Designing a minibinder for Burkholderia territorii cytochrome c

This site on cytochrome c from Burkholderia territorii poses a mixed chemical problem. Greasy side chains on its helices and loops lie beside arginine, glutamine, lysine and exposed backbone. A binder must cover the greasy surface while replacing the hydrogen bonds that any buried polar group would otherwise make with water.

Target sequence: MRASATRLLHRALMAAAASCAIGVPAHADGVTDTTLARQHWVLNCMGCHTATGDGIPGKVPPLANSLGYFTHLPAGREYVMRVPGASNSALSDQDLADVLNWVLTTMNRDALPHDFKPYTADEIAAHRRPAFSDVATVRARLVRELHERGIDGVSERY

Starting binder, 65 residues: DKELKKLKKKKQPENSKLYLIKSPYIQYFALQNKDGEFEIKEVPKEDRKDKKKVYKILKEFVEKQ

Modelled complex:
Amino acid sequence: MRASATRLLHRALMAAAASCAIGVPAHADGVTDTTLARQHWVLNCMGCHTATGDGIPGKVPPLANSLGYFTHLPAGREYVMRVPGASNSALSDQDLADVLNWVLTTMNRDALPHDFKPYTADEIAAHRRPAFSDVATVRARLVRELHERGIDGVSERY
Amino acid sequence: DKELKKLKKKKQPENSKLYLIKSPYIQYFALQNKDGEFEIKEVPKEDRKDKKKVYKILKEFVEKQ
């Protein structure tokens, strides 16, 4: 709770209000098993993207408060599935969907489109491969497209 | 040998699991408790090749949990 404490508190209250709804479906965020999704994050993602998801300046792009912006674009949704760390992972299509949705809904709530549709195993199976060979160029093009749409929360440089 | 086994039992709450997470950029110890929650400790870059320091970091990390 740093910048804009009133806005952060309001969003936290809105999130708390949503979680106050009895029986919020486990699938509302597209995560079928939260404990397992977090384990997949720790074992498959955190070693490069860091425990906070902030990445490593100049080497590894951030995921926290960054990755979710790409889902505003159809090509951005595909990018998320085809980054080498996701595409080439040993995770099943369902497990990849779960960990991607977990990252997006826990670290990217403010970045996501209001109508964000969680990934499904079927979408992952259809689009996950091949991994991009020059993922930095793909990312840069998408960031420029996001900027053209007035979405400025990500930068080409990290 | 007997001291190591005794220490492991005292240091690990029941049903917890300890992981080592390594990449070219970073090294973590991760301890998952029975509720699935993780505690995370980064191994500083300058210490990663010093097995004695890494073990000390691990021991202190596990004992704080």
């Amino acid at each position: 709770m740093r910048a804009s404490a009133t806005r952060l508190l309001h969003r936290a209250l809105m999130a708390a209000a949503a979680s106050c709804a009895i029986g919020v479906p486990a699938h509302a965020d597209g995560v079928t098993d939260t404990t397992l999704a977090r384990q997949h994050w720790v074992l498959n993602c955190m070693g490069c993207h860091t425990a906070t998801g902030d990445g490593i300046p100049g080497k590894v792009p951030p995921l926290a408060n960054s990755l979710g912006y790409f889902t505003h674009l159809p090509a951005g949704r595909e990018y998320v599935m085809r980054v080498p760390g996701a595409s080439n992972s040993a995770l099943s299509d369902q497990d990849l969907a779960d960990v991607l949705n977990w990252v997006l809904t826990t670290m990217n709530r403010d970045a996501l489109p209001h109508d964000f549709k969680p990934y499904t195993a079927d979408e992952i199976a259809a689009h996950r491969r091949p991994a991009f060979s020059d993922v930095a160029t793909v990312r840069a093009r998408l960031v420029r497209e996001l900027h053209e749409r007035g979405i400025d929360g990500v930068s080409e440089r990290y | 040998d007997k001291e190591l086994k005794k220490l492991k039992k005292k240091k690990q709450p029941e049903n917890s699991k300890l992981y080592l997470i390594k990449s070219p950029y970073i090294q973590y110890f991760a301890l998952q408790n029975k509720d699935g929650e993780f505690e995370i400790k980064e191994v500083p870059k300058e210490d990663r090749k010093d097995k004695k320091k890494v073990y000390k970091i691990l021991k202190e990390f596990v004992e704080k949990q």

All structures and binding effects here are computed rather than measured, and they could be mistaken. The binder faces the target with three strands and a loop. Each mutant is compared with its parent sequence, the best design up to that point.

Mutant 1. Binder Ser23 hydrogen-bonds to the backbone of target Gly47, and binder Phe38 rests on target Arg38, Gln39 and Val42. Does swapping serine 23 to proline and phenylalanine 38 to tyrosine make a stronger binder? Result: No, the prediction is a much weaker one, with no reliable binding pose. Proline cannot donate a hydrogen bond and may distort the strand, but either swap could be responsible.

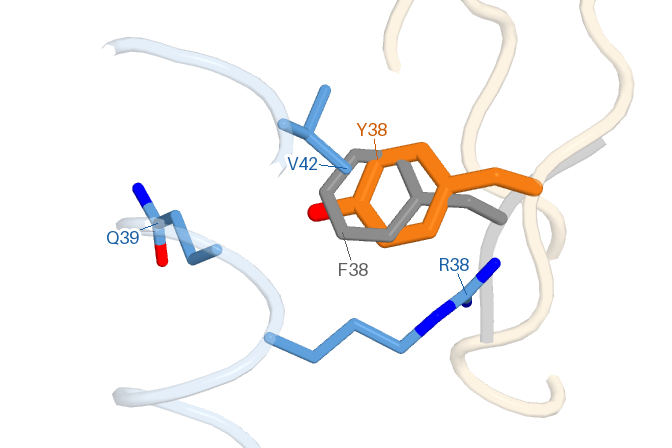
Phenylalanine 38 to tyrosine beside target Arg38, Gln39 and Val42, with the old side chain gray, the new one orange and target residues blue. Each close-up shows one of several predicted models, with close polar atoms joined by dashes; some don't hold up in repeat predictions, and the text doesn't count them.

Mutant 2. Lys5, in the binder's first helix, has no lasting contact with the target. Does lysine 5 to glutamine tend to improve or spoil binding? Result: It seems to do neither in the model, and the parent sequence stays. Glutamine also lies clear of the target, which probably explains the indifference.

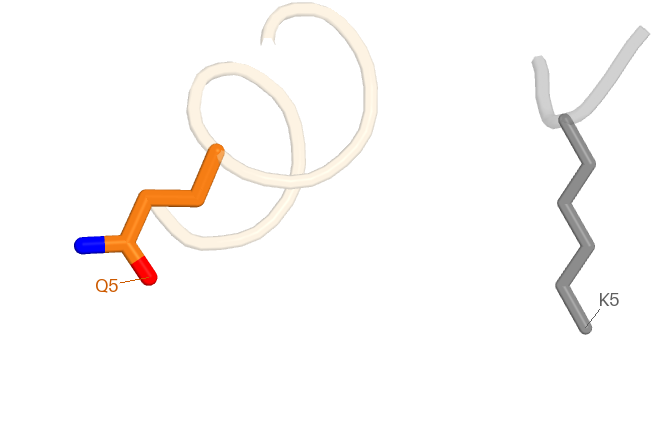
Lysine 5 to glutamine, the old binder overlaid on the new pose, with no target residue near enough to show.

Mutant 3. Binder Gln32, on the second strand, hydrogen-bonds to target Gln39. Is glutamine 32 to histidine likely to improve, impair or maintain binding? Result: It is predicted to impair it severely. Histidine only grazes Gln39, and binder Phe38 loses its contact with target Arg38. In this parent sequence, the ring seems poorly placed to take over the amide's hydrogen bond.

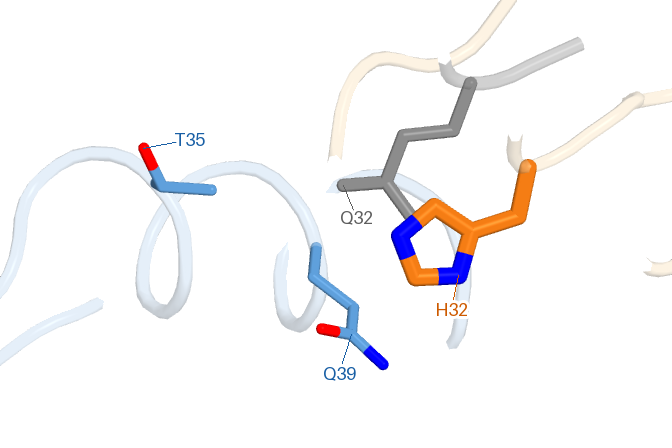
Glutamine 32 to histidine, with target Thr35 and Gln39.

Mutant 4. On the binder's third strand, Phe38 meets target Arg38, Gln39 and Val42, while Ile40 meets target Met46. Do phenylalanine 38 to isoleucine and isoleucine 40 to tyrosine leave binding better or worse? Result: Better, by prediction, and both swaps enter the parent sequence. Ile38 keeps the old contacts, reaches target Leu43 and hydrogen-bonds through its backbone to target Arg38. Tyr40 spans target Val42, Met46 and Ala51. Binder Tyr28 trades its contacts with target Thr50 and Ala51 for hydrogen bonds to the backbone of Val42 and Gly47, and binder Tyr25 gains target Cys48. Moving the bulky ring along the strand may let the sheet settle more snugly, though neither swap can be credited alone.

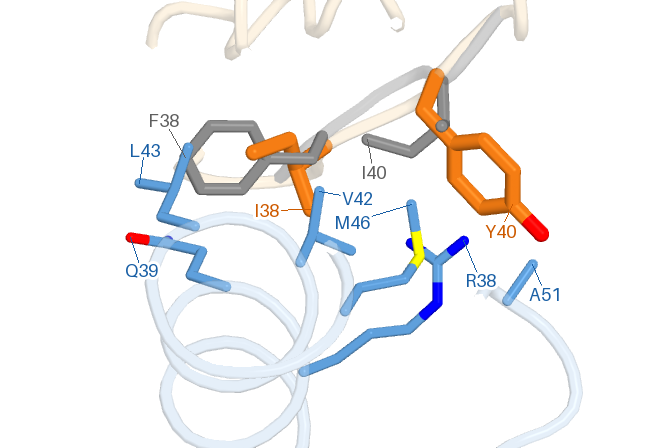
Phenylalanine 38 to isoleucine and isoleucine 40 to tyrosine, overlaid on the new pose, with target Arg38, Val42, Met46 and Ala51.

Mutant 5. Binder Ser23 bonds to the backbone of target Gly47, and binder Ile38 covers target Arg38, Gln39, Val42 and Leu43. Does binding drop with serine 23 to aspartate and isoleucine 38 to lysine? Result: Yes, predicted binding drops steeply, and no convincing complex emerges. Both swaps put charge at close contacts: aspartate lacks serine's hydroxyl donor, and lysine faces greasy residues and a positive arginine.

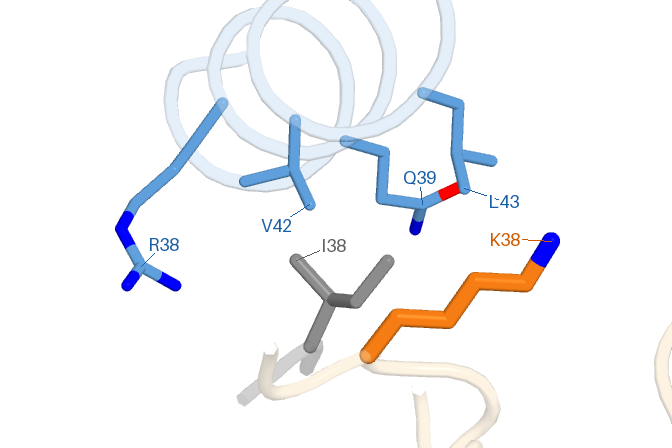
Isoleucine 38 to lysine, placed on the parent's pose, with target Arg38, Gln39, Val42 and Leu43.

Mutant 6. Binder Tyr19 leans on target Leu43, Ser23 bonds to target Gly47, and Tyr40 covers target Val42, Met46 and Ala51. Do tyrosine 19 to valine, serine 23 to valine and tyrosine 40 to phenylalanine impair binding? Result: Yes, modelled binding is badly impaired and the pose becomes uncertain. All three swaps remove a hydroxyl. Serine's is a plausible loss because it bonds to the target, but the effects cannot be separated.

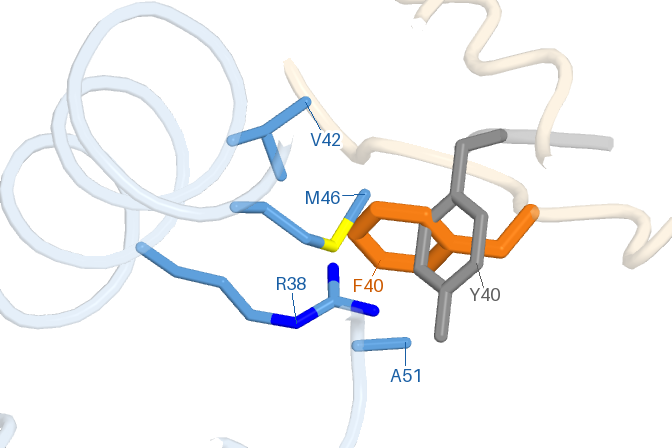
Tyrosine 40 to phenylalanine, with target Arg38, Val42, Met46 and Ala51.

Mutant 7. The binder's loop residue Tyr25 touches target Cys48, Ile56, Lys59 and Val60. Its Glu37 hydrogen-bonds to target Thr35, and its Tyr40 covers target Val42, Met46 and Ala51. Do tyrosine 25 to methionine, glutamate 37 to tyrosine and tyrosine 40 to tryptophan give a stronger binder? Result: No, a far weaker one is predicted. Met25 retains only Ile56 and Val60, and Tyr37 merely brushes the target, without the hydrogen bond. Trp40 keeps the same partners, so the losses at 25 and 37 are the more visible suspects.

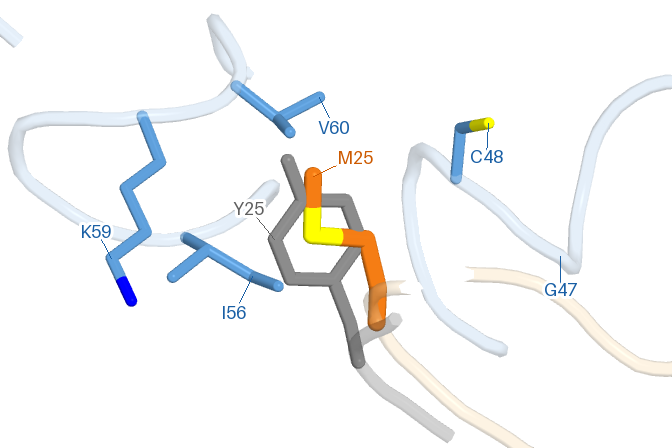
Tyrosine 25 to methionine, with target Cys48, Ile56, Lys59 and Val60.

Mutant 8. Binder Glu39 just grazes target Arg38, while binder Tyr40 lies over target Val42, Met46 and Ala51. Do glutamate 39 to lysine and tyrosine 40 to methionine tend to improve or spoil binding? Result: They spoil it markedly in the prediction. Lys39 finds no stable partner and Met40 misses Ala51. Despite some new packing elsewhere, binder Tyr28 loses its hydrogen bonds to the target backbone and Tyr25 leaves target Cys48. The ring at 40 may help seat its neighbours, though reversing a charge near target Arg38 could also hurt.

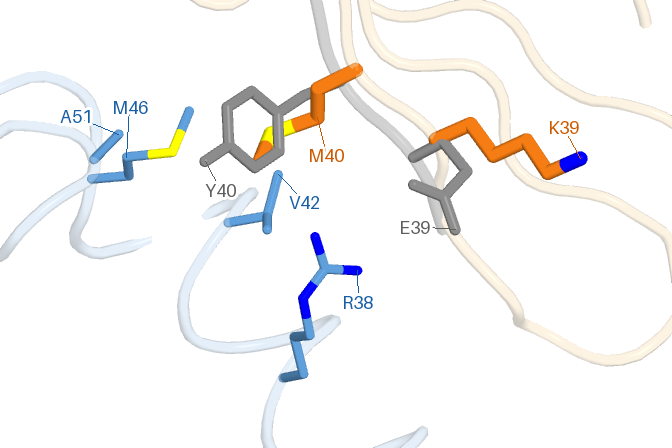
Tyrosine 40 to methionine and glutamate 39 to lysine, with target Arg38, Val42, Met46 and Ala51.

Mutant 9. Binder Ala30 lightly touches target Val42 and Leu43, which binder Ile38 covers along with Arg38 and Gln39. Should alanine 30 to glutamine and isoleucine 38 to phenylalanine improve, impair or maintain binding? Result: They are expected to impair it greatly, leaving no trustworthy pose. Phenylalanine was accommodated in the starting binder, so a long polar chain at 30 is suspect, although Phe38 might also fit poorly beside Tyr40.

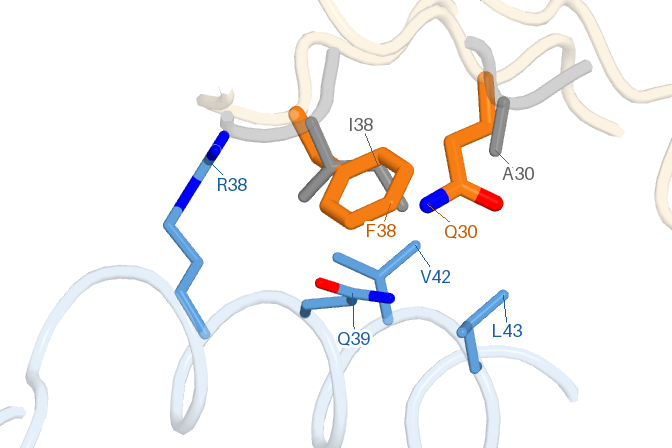
Isoleucine 38 to phenylalanine and alanine 30 to glutamine, with target Arg38, Gln39, Val42 and Leu43.

Mutant 10. Binder Ser23, on the first strand, sits against target Gly47 and bonds to its backbone. Does serine 23 to threonine leave binding better or worse? Result: Better, as computed, and Thr23 joins the parent sequence. Its contacts are the same as serine's, so they do not explain the gain. Threonine keeps the hydroxyl, and its branched shape, well suited to strands, may hold that group steadier.

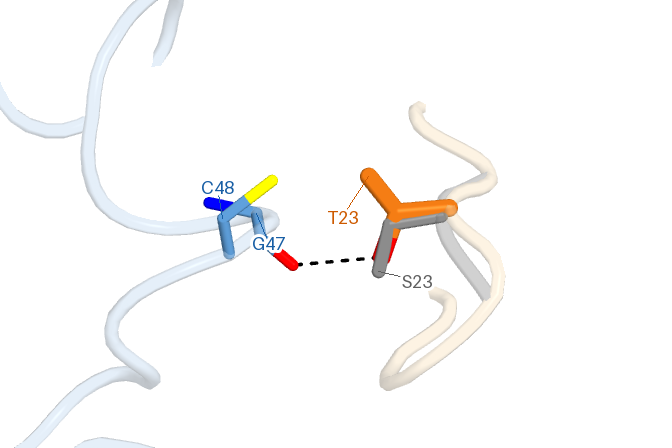
Serine 23 to threonine, with target Gly47 and Cys48.

Mutant 11. Binder Ile38 lies against target Arg38, Gln39, Val42 and Leu43. Does binding drop with isoleucine 38 to alanine? Result: Yes, predicted binding falls sharply. Alanine keeps the backbone hydrogen bond and still touches Gln39 and Val42, but no longer packs against Arg38 or Leu43. Binder Ile21 and Gln32 pick up Leu43, apparently without making up for the missing hydrophobic bulk.

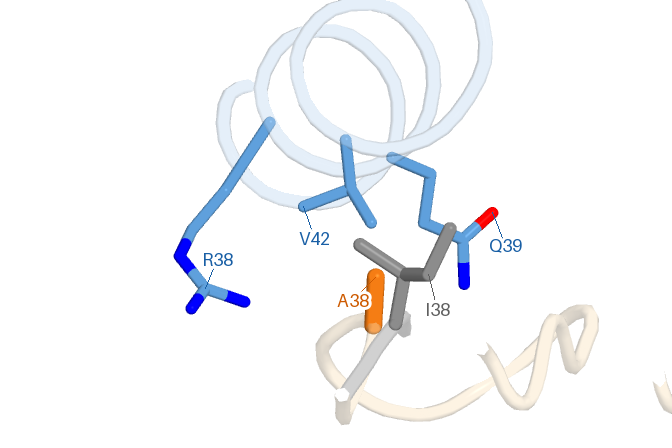
Isoleucine 38 to alanine, overlaid on the new pose, with target Arg38, Gln39 and Val42.

Mutant 12. Binder Tyr19 rests on target Leu43, and binder Gly36 skims target Thr35 and Gln39. Do tyrosine 19 to arginine and glycine 36 to alanine impair binding? Result: No, modelled binding is left about intact, and the parent sequence stays. Arg19 still meets Leu43, perhaps using its hydrocarbon stem in place of the ring. Ala36 reaches target Leu36, and binder Ile26 and Glu37 gain packing on target Met46 and Thr35, respectively, with no net benefit.

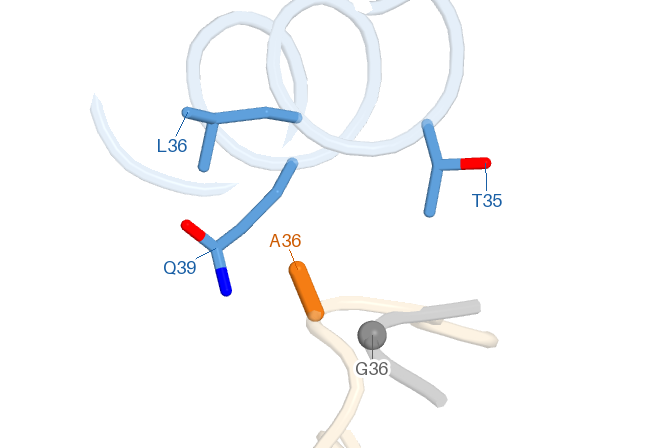
Glycine 36 to alanine, with target Thr35, Leu36 and Gln39.

Mutant 13. Binder Ile26, on the second strand, contacts target Gly47 and Thr50. Is the isoleucine 26 to methionine mutant a stronger binder? Result: No, it is predicted to bind about as well, and is not kept. The longer chain adds target Met46, and binder Thr23 now touches target Cys48. Methionine's flexibility may cost as much as its reach earns.

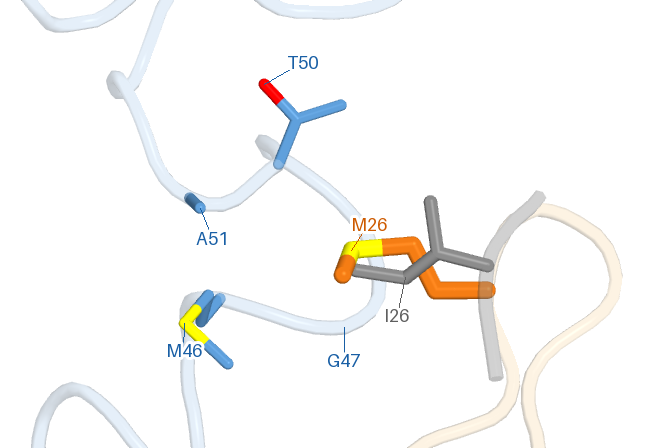
Isoleucine 26 to methionine, with target Met46, Gly47, Thr50 and Ala51.

Mutant 14. The binder's helical Leu7 has no steady partner on the target, its Ile26 contacts target Gly47 and Thr50, and its Gln32 now simply rests against target Gln39. Do leucine 7 to glutamate, isoleucine 26 to methionine and glutamine 32 to histidine tend to improve or spoil binding? Result: They improve it in the prediction, and all three enter the parent sequence. Glu7 stays off the interface, Met26 adds target Met46, and His32 hydrogen-bonds to Gln39. Binder Thr23 and Glu37 gain packing on target Cys48 and Thr35, respectively, while Ile38 releases target Leu43. Histidine here supplies a bond the parent lacks, whereas in mutant 3 it removed one, so its value seems to depend on its surroundings. Met26 alone was neutral, and the gain belongs to the combination.

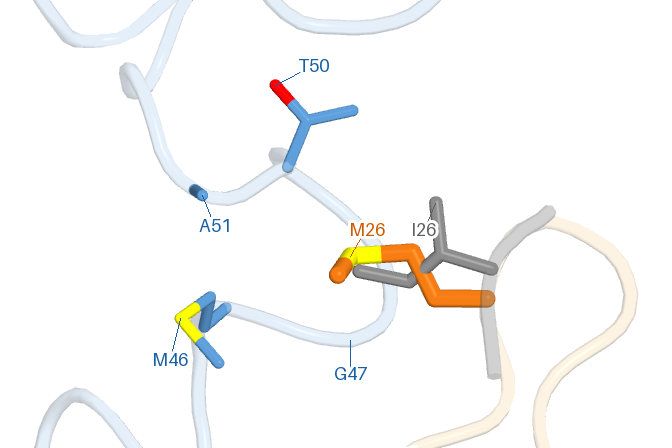
Isoleucine 26 to methionine in the triple mutant, with target Met46, Gly47, Thr50 and Ala51.

Mutant 15. Binder Tyr25 covers target Cys48, Ile56 and Val60, and binder Ala30 brushes target Val42 and Leu43. Are tyrosine 25 to glutamine and alanine 30 to proline likely to improve, impair or maintain binding? Result: The model has them impairing it heavily, with no dependable pose. Glutamine offers little to a greasy patch, and proline can disrupt a strand; either might suffice.

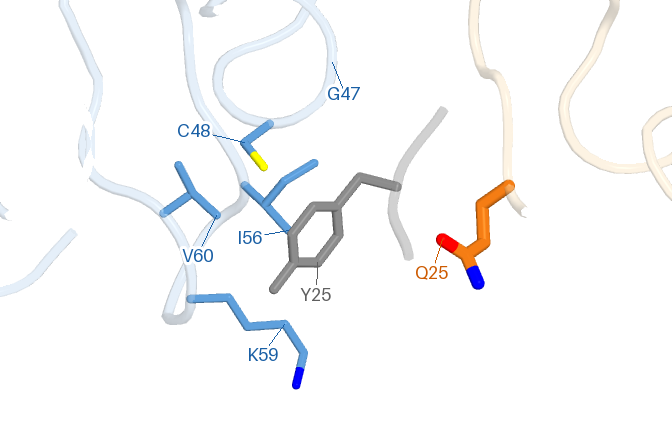
Tyrosine 25 to glutamine, placed on the parent's pose, with target Cys48, Ile56, Lys59 and Val60.

Mutant 16. Binder Met26 lies along target Met46, Gly47 and Thr50, and binder Ala30 sits near target Val42 and Leu43. Do methionine 26 to histidine and alanine 30 to lysine leave binding better or worse? Result: Far worse, by prediction, with no clear docking position. Both swaps bring polar groups to largely nonpolar surface, where shedding water is probably costly.

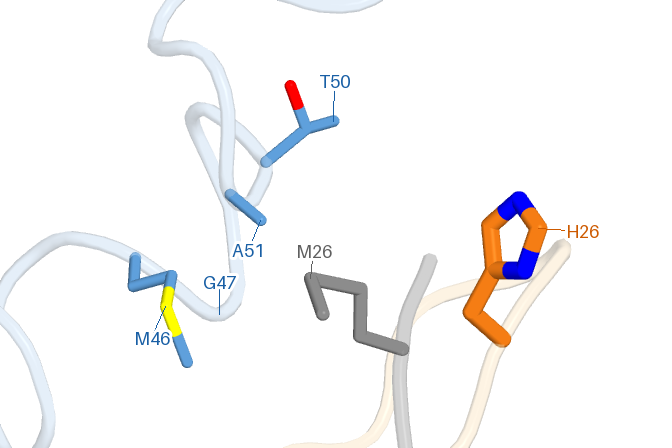
Methionine 26 to histidine, placed on the parent's pose, with target Met46, Gly47, Thr50 and Ala51.

Mutant 17. Binder Thr23 bonds to the backbone of target Gly47 and touches Cys48. Binder Tyr28 bonds to the backbone of target Val42 and Gly47 and lies against Met46. Does binding drop with threonine 23 to histidine and tyrosine 28 to isoleucine? Result: Yes, computed binding plunges and no credible pose remains. Losing both hydroxyls probably strands target backbone groups without partners, and histidine may be too bulky at 23.

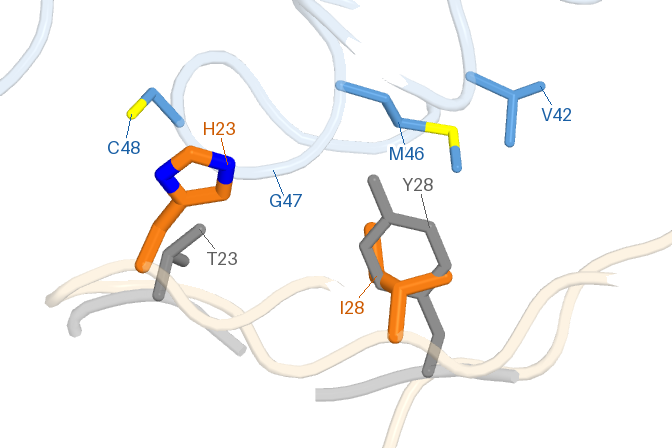
Tyrosine 28 to isoleucine and threonine 23 to histidine, with target Val42, Met46, Gly47 and Cys48.

Mutant 18. Binder Ile38 packs against target Arg38, Gln39 and Val42, with a backbone hydrogen bond to Arg38. Does isoleucine 38 to lysine, on its own, impair binding? Result: Yes, predicted binding is strongly impaired. Lysine makes no lasting contact, binder Glu37 leaves target Thr35, and Tyr40 loses target Ala51. A new salt bridge from binder Glu39 to target Arg38 does not compensate. A positive charge seems ill suited to a greasy spot beside arginine, which may also help explain mutant 5.

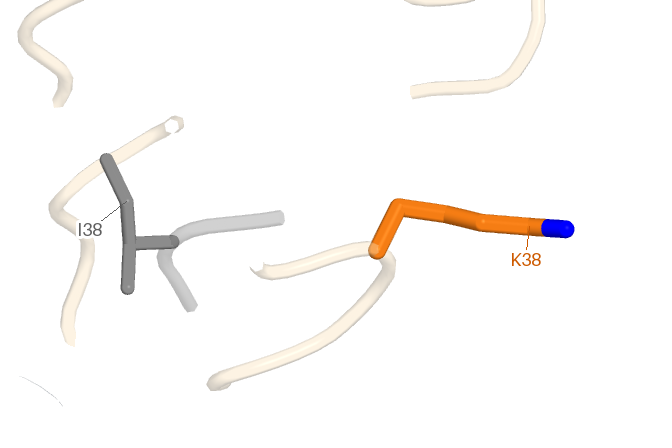
Isoleucine 38 to lysine, the old binder overlaid on the new pose, with no target residue near enough to show.

The best design overall is mutant 14, carrying Glu7, Thr23, Met26, His32, Ile38 and Tyr40. It is predicted to bind far better than the starting binder, with a confidently modelled interface.

Its sequence: DKELKKEKKKKQPENSKLYLIKTPYMQYFALHNKDGEIEYKEVPKEDRKDKKKVYKILKEFVEKQ

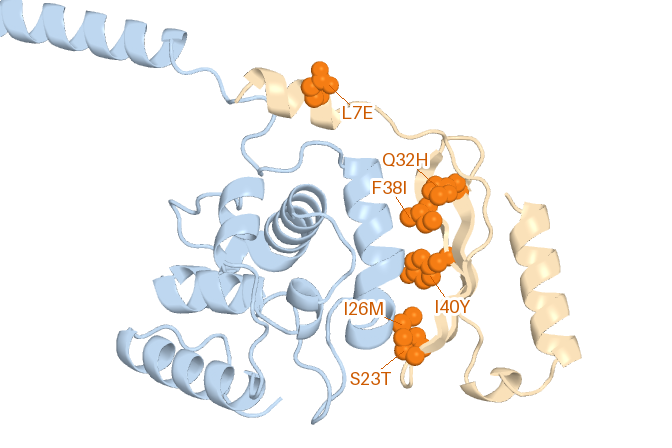
The final complex, with the target pale blue, the binder pale orange and side chains that differ from the start shown as orange spheres.

What does this target want from a binder? The predictions favor hydrophobic coverage pinned by hydrogen bonds to the target backbone. At binder position 23 they favor a small hydroxyl side chain, preferably threonine, facing target Gly47, with Tyr28 bonding to target Val42 and Gly47. They favor Ile38 against target Arg38, Gln39 and Val42, paired with Tyr40 over target Val42, Met46 and Ala51. Tyr25 covers target Cys48, Ile56 and Val60, while position 26 takes isoleucine or methionine, and tyrosine or arginine at 19 can meet target Leu43. At the polar edge, binder Glu37 and His32 bond to target Thr35 and Gln39, though histidine's success depends on context.

The clearest things to avoid, according to the predictions, are lysine or alanine at binder position 38. Mutants that remove the hydroxyl at 23, replace the tyrosines at 25, 28 or 40, put histidine at 26, or exchange Ala30 for glutamine, lysine or proline also fare poorly, but each carries other swaps, so those warnings are less certain.